Study questions on a modelled antibody Fv against the toxin RelE

The target is RelE, the toxin of an addiction module from Weissella; the sequence shown may be a single domain of it. Toxins of this family typically halt protein synthesis by cutting messenger RNA.

Target sequence: MTNSGLAWLKEAVSDYKKLDGSQKVQVDKGLEKIKNDPYNAGKPLAGNLITLREIKMKRLGLRIIFMPTDEGPIVAEIIVIGKRSDDLAFKQAARRINF

The site mixes greasy and polar ground. Loops supply Y39, P44 to T51, T69 to E71, D87, N98 and F99; strands supply R53, M67 and E77; helices supply F90, K91, A94, R95 and I97. The binder is an antibody Fv, with a heavy chain (HC) and a light chain (LC), each numbered sequentially from its first residue.

Starting design, HC and LC: VH: QVQLQESGPGLVKPSETLSLTCTVSGGSISSSGYYWGWIRQPPGKGLEWIGSIAQRDITQYNPSLKSRVTISVDTSKNQFSLKMNSMTAADTAVYYCARGGLPAGLVTTNGGGKLSSYWGQGTLVTVSS VL: QSALTQPPSVSGAPGQRVAISCTGSSANIGGIGNVHWYQQLPRTAPKLLIYGNDKRPSGVPDRFSGSQSGTSASLVITGLQPEDEADYFCQSIDLSEKSDVFGTGTKVTVL

Computed backbone of the complex, before any changes:
Amino acid sequence: MTNSGLAWLKEAVSDYKKLDGSQKVQVDKGLEKIKNDPYNAGKPLAGNLITLREIKMKRLGLRIIFMPTDEGPIVAEIIVIGKRSDDLAFKQAARRINF
Amino acid sequence: QVQLQESGPGLVKPSETLSLTCTVSGGSISSSGYYWGWIRQPPGKGLEWIGSIAQRDITQYNPSLKSRVTISVDTSKNQFSLKMNSMTAADTAVYYCARGGLPAGLVTTNGGGKLSSYWGQGTLVTVSS
Amino acid sequence: QSALTQPPSVSGAPGQRVAISCTGSSANIGGIGNVHWYQQLPRTAPKLLIYGNDKRPSGVPDRFSGSQSGTSASLVITGLQPEDEADYFCQSIDLSEKSDVFGTGTKVTVL
Repeated sequence: MTNSGLAWLKEAVSDYKKLDGSQKVQVDKGLEKIKNDPYNAGKPLAGNLITLREIKMKRLGLRIIFMPTDEGPIVAEIIVIGKRSDDLAFKQAARRINF
Repeated sequence: QVQLQESGPGLVKPSETLSLTCTVSGGSISSSGYYWGWIRQPPGKGLEWIGSIAQRDITQYNPSLKSRVTISVDTSKNQFSLKMNSMTAADTAVYYCARGGLPAGLVTTNGGGKLSSYWGQGTLVTVSS
Repeated sequence: QSALTQPPSVSGAPGQRVAISCTGSSANIGGIGNVHWYQQLPRTAPKLLIYGNDKRPSGVPDRFSGSQSGTSASLVITGLQPEDEADYFCQSIDLSEKSDVFGTGTKVTVL
């Protein structure tokens, strides 16, 4: 039995549902890294976004933006799964949360 | 309510190391979602971000100061600290500690709660012979 | 490292409207950088006045408003009051410098 360890913003669920099967396989590997070690998965964002992290999937041109947490069974909150280029994923994150 | 208070010497000699501590009360420095920062303000001038620390000792520093700045956390004392080497007269300023960021539970609050912005009262540090 | 540019001072009589500009670049305000505004009363620490470009924390009067367009942001104070005499700073994230940046500051004088 495996519980999730992730909480999802509604928009991040929608981002995931838009992925094709090949993309889901690779994103799922990134999500497993986040579940296993959220504070070491990916890299922290800059400046006042230092509490957020990103995992880049360079071959797919995607990234996952998330926030690690120590709040009970949830270990991270998924904010965006989006395109890596043009800072679009970062803009989406800033629109979805009160940063 | 969270309160932050700076402590440390008000006078530092040139070339010596500044050491300041920020004591956090009314909240835990270990709470996820927040970052803890140092900002300074030379008399009559603007604000300059020095650096920030988040959980698991994740740090970022102002690139112009990075070579001489260290920020650290002591969770047992609910404190975080600034060390700045090689002080000069140009470093004379009021030094503030602050908490920023959003608490965990972004999903429950549909994108986060109120943005955190808590500042200490500031402490004047003068660099003088 | 670049600061966000603000006018050094603005002034108005009680009841008037003043506006403070904050000019950045595509690396900060024009990119992903939401703009936050701080009020600093004399001899006090800065206090958050506006966050996320246009949101007011609880306790901030609705005569304070913020907006962002392109690479610039604006703080507007309507119905200017004597207690609004203070320094005002904008802040944003700068991706190219991977840092927080503050504006140069604006002193508001109430005549």

All structures here are computed, and each effect comes from comparing how a structure prediction model rates the interfaces; nothing is measured. Every step applies its substitutions to the best design so far.

1. LC I93 sits in CDR-L3, where it packs against target A46, G47 and L49. The substitution is LC I93L. Does this variant represent an improvement in binding to the target?
Result: No; predicted binding is neither better nor worse, and the starting design stays the best so far. L93 rests on the same three target residues, probably because leucine and isoleucine are equally greasy and equal in size.

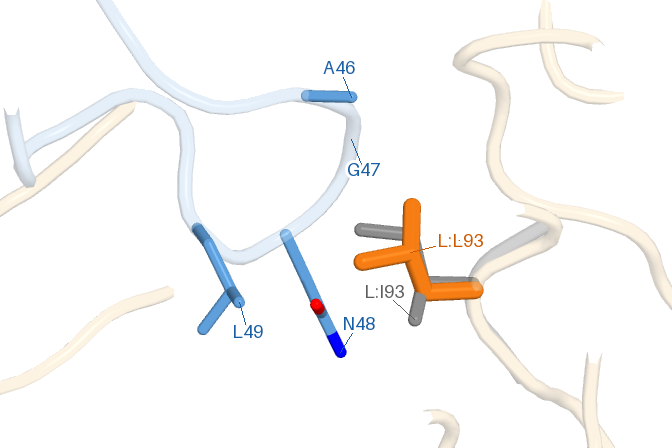
Close-up of LC I93L near target A46, G47, N48 and L49, with the old side chain in gray, the new one in orange and the target's residues in blue. In every panel, a dashed line is a polar contact in that particular model; the text counts only contacts that most of the models share.

2. Two substitutions come together: HC G101L in CDR-H3, where G101 only grazes target F99, and LC L95V in CDR-L3, where L95 packs on target D87. Should the pair be avoided?
Result: Yes, predicted binding drops sharply, and the best design so far is unchanged. The model finds no reliable placement for this variant, so its contacts cannot be read. Bulk at a glycine position is one possible cause, but the pair does not show which substitution is responsible.

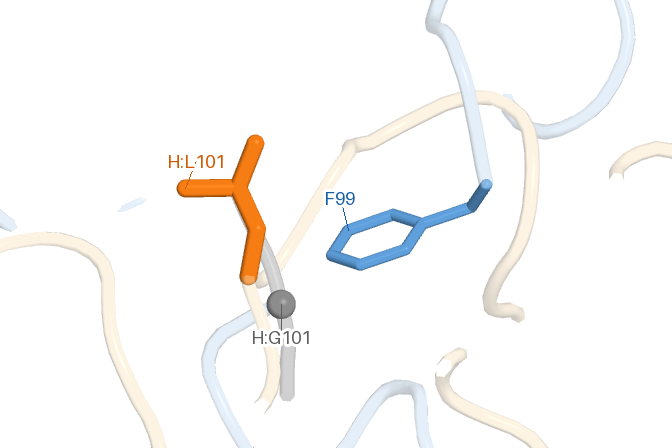
Close-up of HC G101L near target F99, with the variant laid onto the earlier design's pose.

3. HC Y35, in CDR-H1, lies against target N48, I50 and T51. HC Y35F removes its hydroxyl and keeps the ring. Better binder, worse binder, or equivalent?
Result: Equivalent, as predicted; the substitution is not carried forward. F35 packs on the same three target residues, which suggests that the ring matters here more than the hydroxyl.

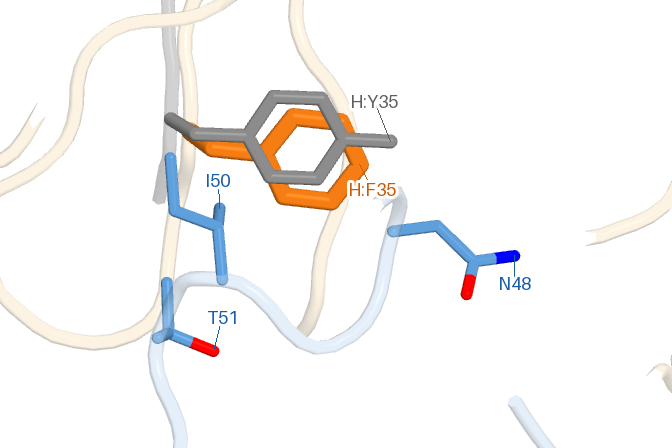
Close-up of HC Y35F near target N48, I50 and T51.

4. HC G33P in CDR-H1 is paired with HC G101T in CDR-H3. The first glycine lies at the edge of target T51 and M67, the second at the edge of F99. Is the interaction with the target likely to be reinforced?
Result: No, it is likely undermined, with a large predicted loss; the best design so far stands. The variant has no dependable pose. Proline is rigid and threonine adds bulk, so either could disturb its loop, and the two effects cannot be separated.

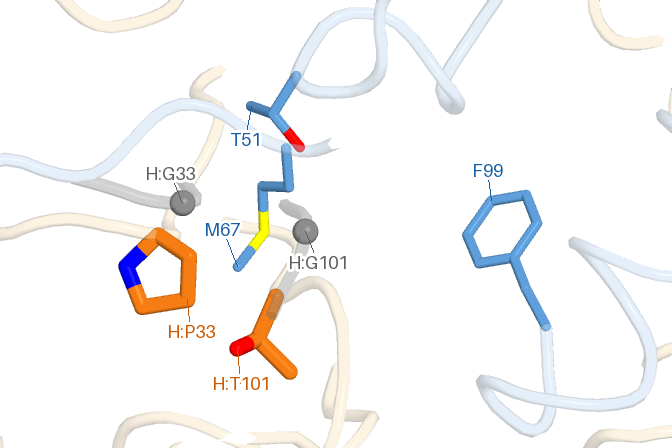
Close-up of HC G33P and HC G101T near target T51, M67 and F99.

5. LC I32, in CDR-L1, packs on target F90 and K91. LC I32V trims it by one carbon. Quick sanity check: gain, loss, or wash?
Result: Gain, by prediction, and this variant becomes the best design so far. V32 itself touches the target less, only skimming K91, A94 and R95. Its neighbors do more: LC N34 now packs on target A94 and LC L95 on F90. Perhaps the smaller side chain gives them room to settle.

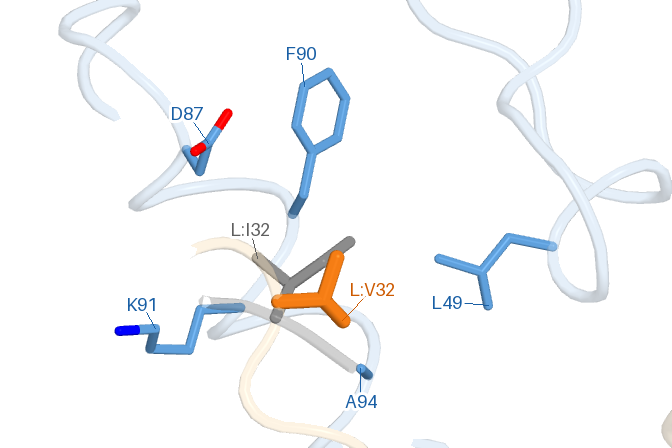
Close-up of LC I32V near target L49, D87, F90, K91 and A94.

6. HC A54, in CDR-H2, packs on target I50. The substitution HC A54E puts a longer, charged side chain there. Does it represent an improvement in binding?
Result: No, a regression, and a large one in the prediction; A54 is kept. The variant's position on the target is not predicted with confidence. A likely reason is that a negative charge gains little beside greasy I50, while its extra length needs space.

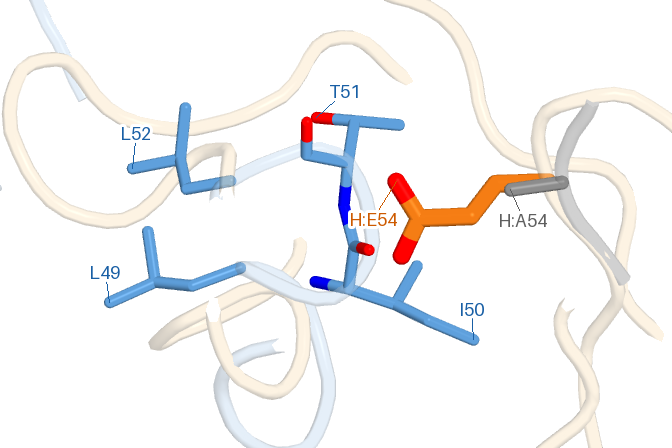
Close-up of HC A54E near target L49, I50, T51 and L52, with the variant laid onto the earlier design's pose.

7. HC V107, in CDR-H3, packs on target L9, and its backbone hydrogen-bonds to target E77. The substitution is HC V107L. Should it be avoided?
Result: No, it boosts predicted binding and is carried forward in the new best design so far. L107 keeps the backbone bond to E77 and packs on target M67, E77, I79 and I97. The longer greasy side chain probably makes fuller use of this largely hydrophobic patch.

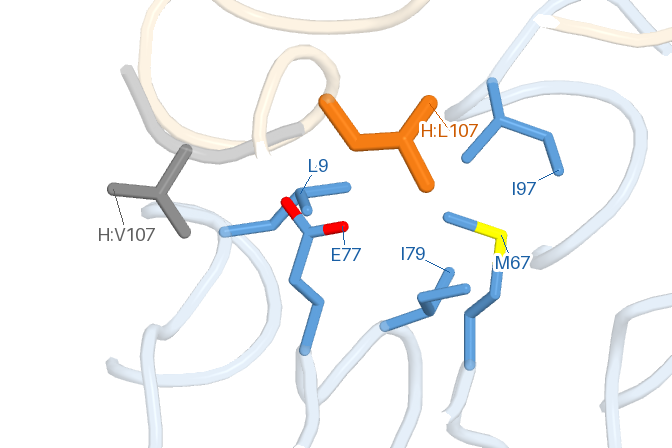
Close-up of HC V107L near target L9, M67, E77, I79 and I97, with the old binder laid onto the new pose.

8. HC L102, also in CDR-H3, packs on target F99. HC L102R swaps a greasy side chain for a long, positively charged one. Better binder, worse binder, or equivalent?
Result: Equivalent in the prediction, so L102 stays. R102 still packs on F99, and its side chain hydrogen-bonds to the backbone of target I97. Elsewhere, HC T108 loses its hydrogen bond to E77 and HC G113 its backbone bond to N98. The gains and losses may roughly cancel.

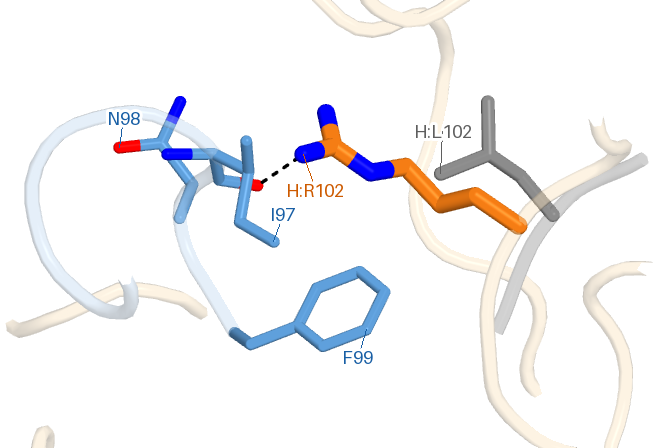
Close-up of HC L102R near target I97, N98 and F99.

9. HC G101 returns, this time alone, as HC G101I; the glycine still makes only slight contact with target F99. Is the interaction with the target likely to be reinforced?
Result: No, it is likely undermined, and badly; the best design so far keeps its glycine. Again the model gives no trustworthy pose. With no second substitution involved, the predicted loss belongs to this position, probably because the loop has no room for a branched side chain or needs glycine's flexibility.

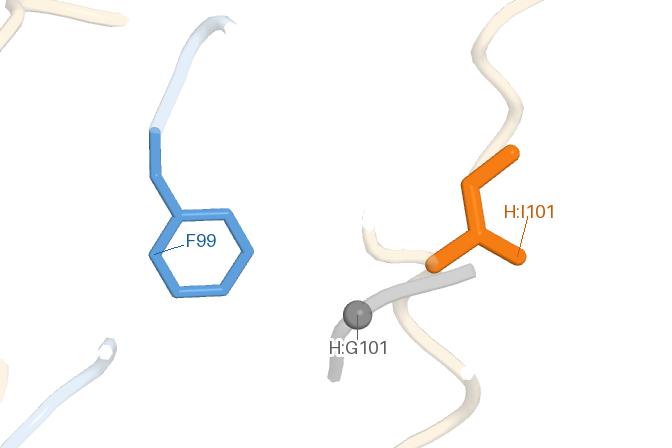
Close-up of HC G101I near target F99.

10. HC Y35, still packed on target N48, I50 and T51, is replaced by a charged residue in HC Y35R. Gain, loss, or wash?
Result: Loss, and a large one by prediction; Y35 remains. R35 gains a hydrogen bond to target N48 and still packs on N48 and I50, but contact with T51 goes. HC A54 also loses its packing on I50, and HC L107 its backbone bond to E77. The new polar bond apparently does not make up for the missing aromatic ring.

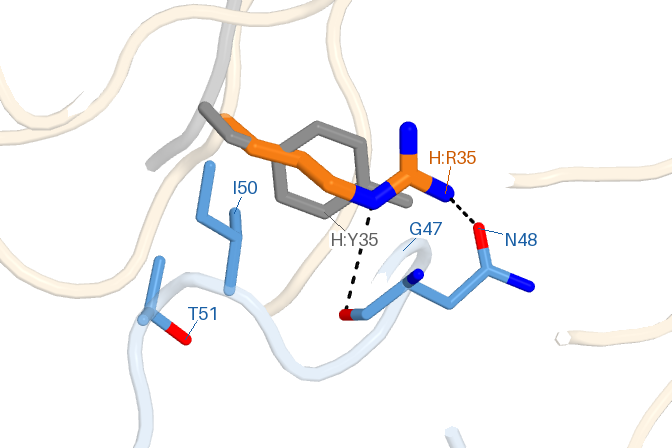
Close-up of HC Y35R near target G47, N48, I50 and T51.

11. HC R56, in CDR-H2, packs on target Y39 and forms a salt bridge with target D70. HC R56D reverses its charge. Does this represent an improvement in binding?
Result: No, a regression, predicted to be large, so R56 stays. D56 still packs on Y39, but the salt bridge is gone. Two negative charges, D56 and target D70, now share a neighborhood where opposite charges attracted.

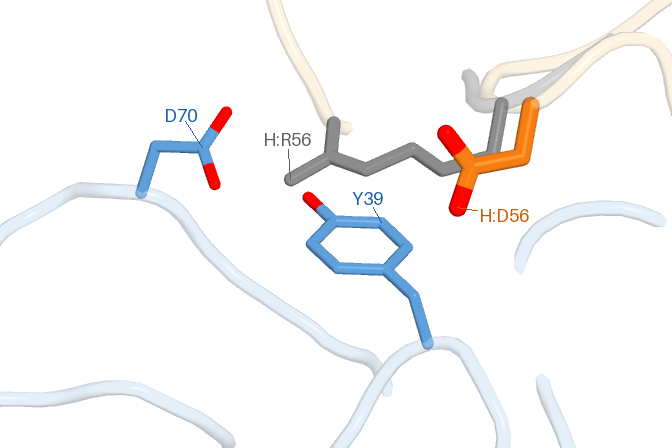
Close-up of HC R56D near target Y39 and D70.

12. LC G31, in CDR-L1, makes only marginal contact with target K91. LC G31A adds a single methyl group. Should it be avoided?
Result: Not necessarily; it is predicted to be neutral, and it is not carried forward. A31 lies just within reach of target D87 and K91. Nearby contacts are reshuffled: LC G30 gains a backbone bond to K91, while LC N34 loses its bond to the backbone of A94. So small a change probably alters little overall.

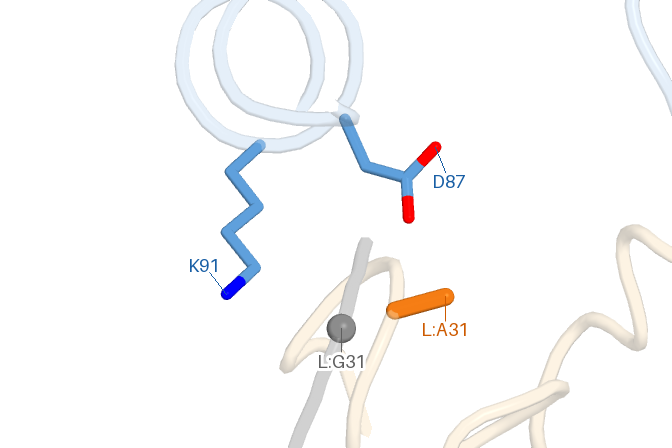
Close-up of LC G31A near target D87 and K91.

13. Two lysines arrive together, HC Y35K and HC L107K. Y35 packs on target N48, I50 and T51; L107 packs on M67, E77, I79 and I97, with a backbone bond to E77. Better binder, worse binder, or equivalent?
Result: Worse binder, by a wide predicted margin; both original residues stay. No pose is predicted with confidence. Each lysine sets a charge against partly greasy surface, which is a plausible cause, but the pair does not divide the blame.

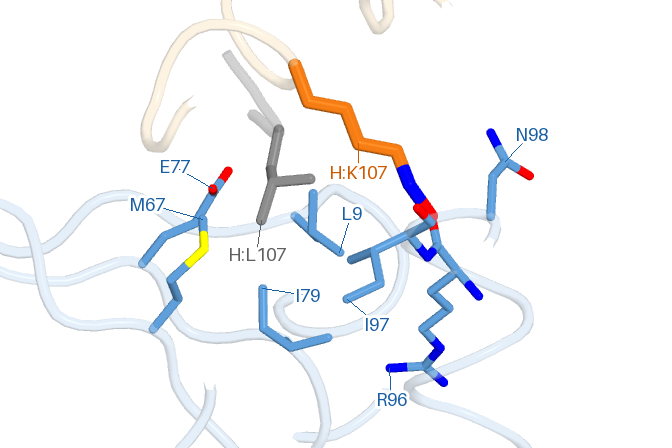
Close-up of HC L107K near target L9, M67, E77, I79, R96, I97 and N98.

14. HC Y34, next to Y35 in CDR-H1, comes only marginally near target T51. HC Y34F removes its hydroxyl. Is the interaction with the target likely to be reinforced?
Result: No, it is likely left as is, and the best design so far does not change. F34 has the same faint contact with T51. The hydroxyl probably plays no notable part in binding.

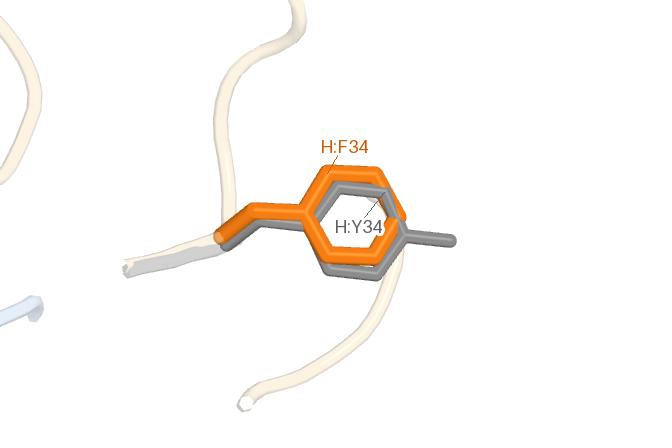
Close-up of HC Y34F, with no target residue close enough to be drawn.

15. HC Q60N in CDR-H2 is combined with LC I93L in CDR-L3. Q60 packs on target A46 and I50; I93 packs on A46, G47 and L49. Gain, loss, or wash?
Result: Gain, in the prediction, and the pair enters the new best design so far. N60 keeps its packing, and its side chain hydrogen-bonds to the backbone of target G47; L93 now packs only on L49. Because LC I93L alone was neutral in an earlier design, Q60N may contribute more, but it is never tested by itself.

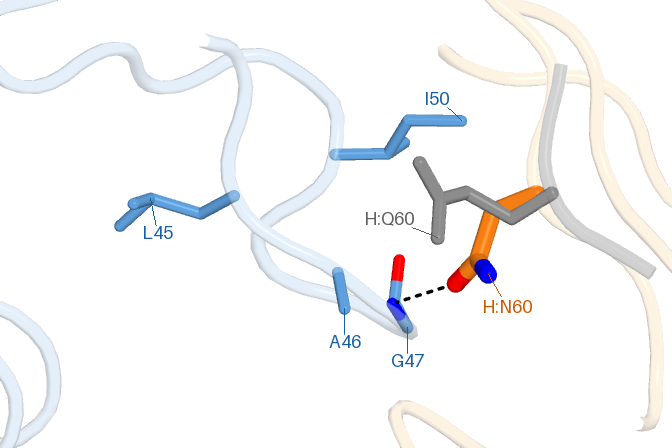
Close-up of HC Q60N near target L45, A46, G47 and I50.

16. HC S32G in CDR-H1 is joined by HC G101K in CDR-H3. S32 hydrogen-bonds to target T69 and to the backbone of D70; G101 just brushes F99. Does this variant represent an improvement?
Result: No, a regression, and predicted to be severe; neither substitution is kept. The pose is unreliable. Glycine has no side chain to replace the serine's hydrogen bonds, and G101 has already proved sensitive, so both may contribute.

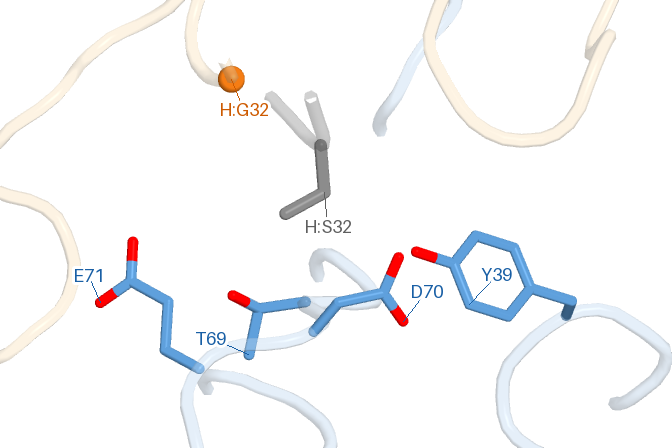
Close-up of HC S32G near target Y39, T69, D70 and E71.

17. HC Y35R is tried again, now with HC G105P in CDR-H3. Y35 packs on target N48, I50 and T51, while G105 has no lasting contact with the target. Should the pair be avoided?
Result: Yes, predicted binding drops, and the best design so far stays in place. R35 hydrogen-bonds to N48 through both its side chain and its backbone, and P105 packs on T69, E71, I74 and E77. Even so, the added contacts do not rescue the design. Losing the aromatic ring at 35 is a likely factor, given step 10, but the effect of G105P is not isolated.

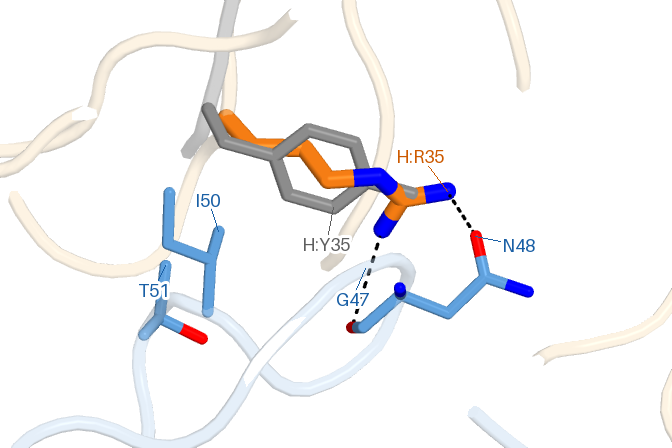
Close-up of HC Y35R near target G47, N48, I50 and T51.

18. HC G111T and HC G112Y change two neighboring glycines in CDR-H3, neither of which holds a steady contact with the target. Better binder, worse binder, or equivalent?
Result: Equivalent, as far as the prediction shows, so both glycines stay. Y112 packs on target L9, while T111 still touches nothing steadily. One extra contact at the edge may simply be too little to matter.

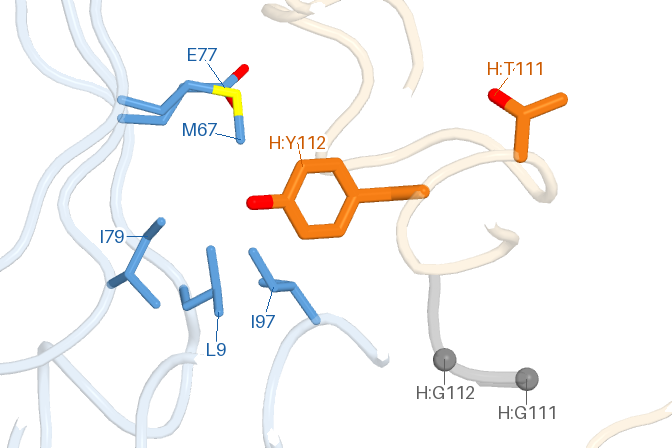
Close-up of HC G112Y and HC G111T near target L9, M67, E77, I79 and I97, with the old binder laid onto the new pose.

The overall best is the design from step 15, which carries LC I32V, HC V107L, HC Q60N and LC I93L. It is predicted to bind far better than the starting design, though whether it really binds is unknown.

Final design, HC and LC: VH: QVQLQESGPGLVKPSETLSLTCTVSGGSISSSGYYWGWIRQPPGKGLEWIGSIAQRDITNYNPSLKSRVTISVDTSKNQFSLKMNSMTAADTAVYYCARGGLPAGLLTTNGGGKLSSYWGQGTLVTVSS VL: QSALTQPPSVSGAPGQRVAISCTGSSANIGGVGNVHWYQQLPRTAPKLLIYGNDKRPSGVPDRFSGSQSGTSASLVITGLQPEDEADYFCQSLDLSEKSDVFGTGTKVTVL

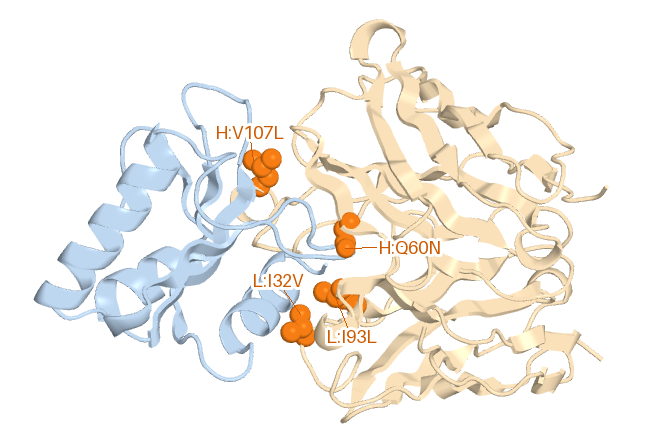
The whole final complex, with the target in pale blue, the binder in pale orange and the side chains that differ from the start as orange spheres.

What does this target want from a binder? The predictions favor an aromatic side chain at HC 35, against target N48, I50 and T51: phenylalanine matches tyrosine, while arginine alone does much worse and lysine fails as part of a pair. They favor a positive charge at HC 56, facing target D70, and a small residue at HC 54, beside I50. At HC 107 a greasy side chain suits the patch around M67, I79 and I97, with leucine ahead of valine.

At HC 60, asparagine looks promising for its bond to the backbone of G47, though its benefit is seen only together with LC I93L. HC S32 is worth keeping for its bonds to T69 and D70, although its loss is tested only in a pair. On the light chain, valine is preferred to isoleucine at 32, and leucine or isoleucine serves at 93. N34, H36 and D100 add hydrogen bonds in the final model, but are never varied.

The clearest thing to avoid is a side chain at HC G101: isoleucine alone is heavily penalized, and leucine, threonine and lysine all appear in failed pairs. It also seems wise to avoid negative charge at HC 54 and 56. Edge positions such as HC 34 and LC 31 tolerate the small changes tried, and HC 102 accepts either leucine or arginine, so they offer freedom more than predicted gain.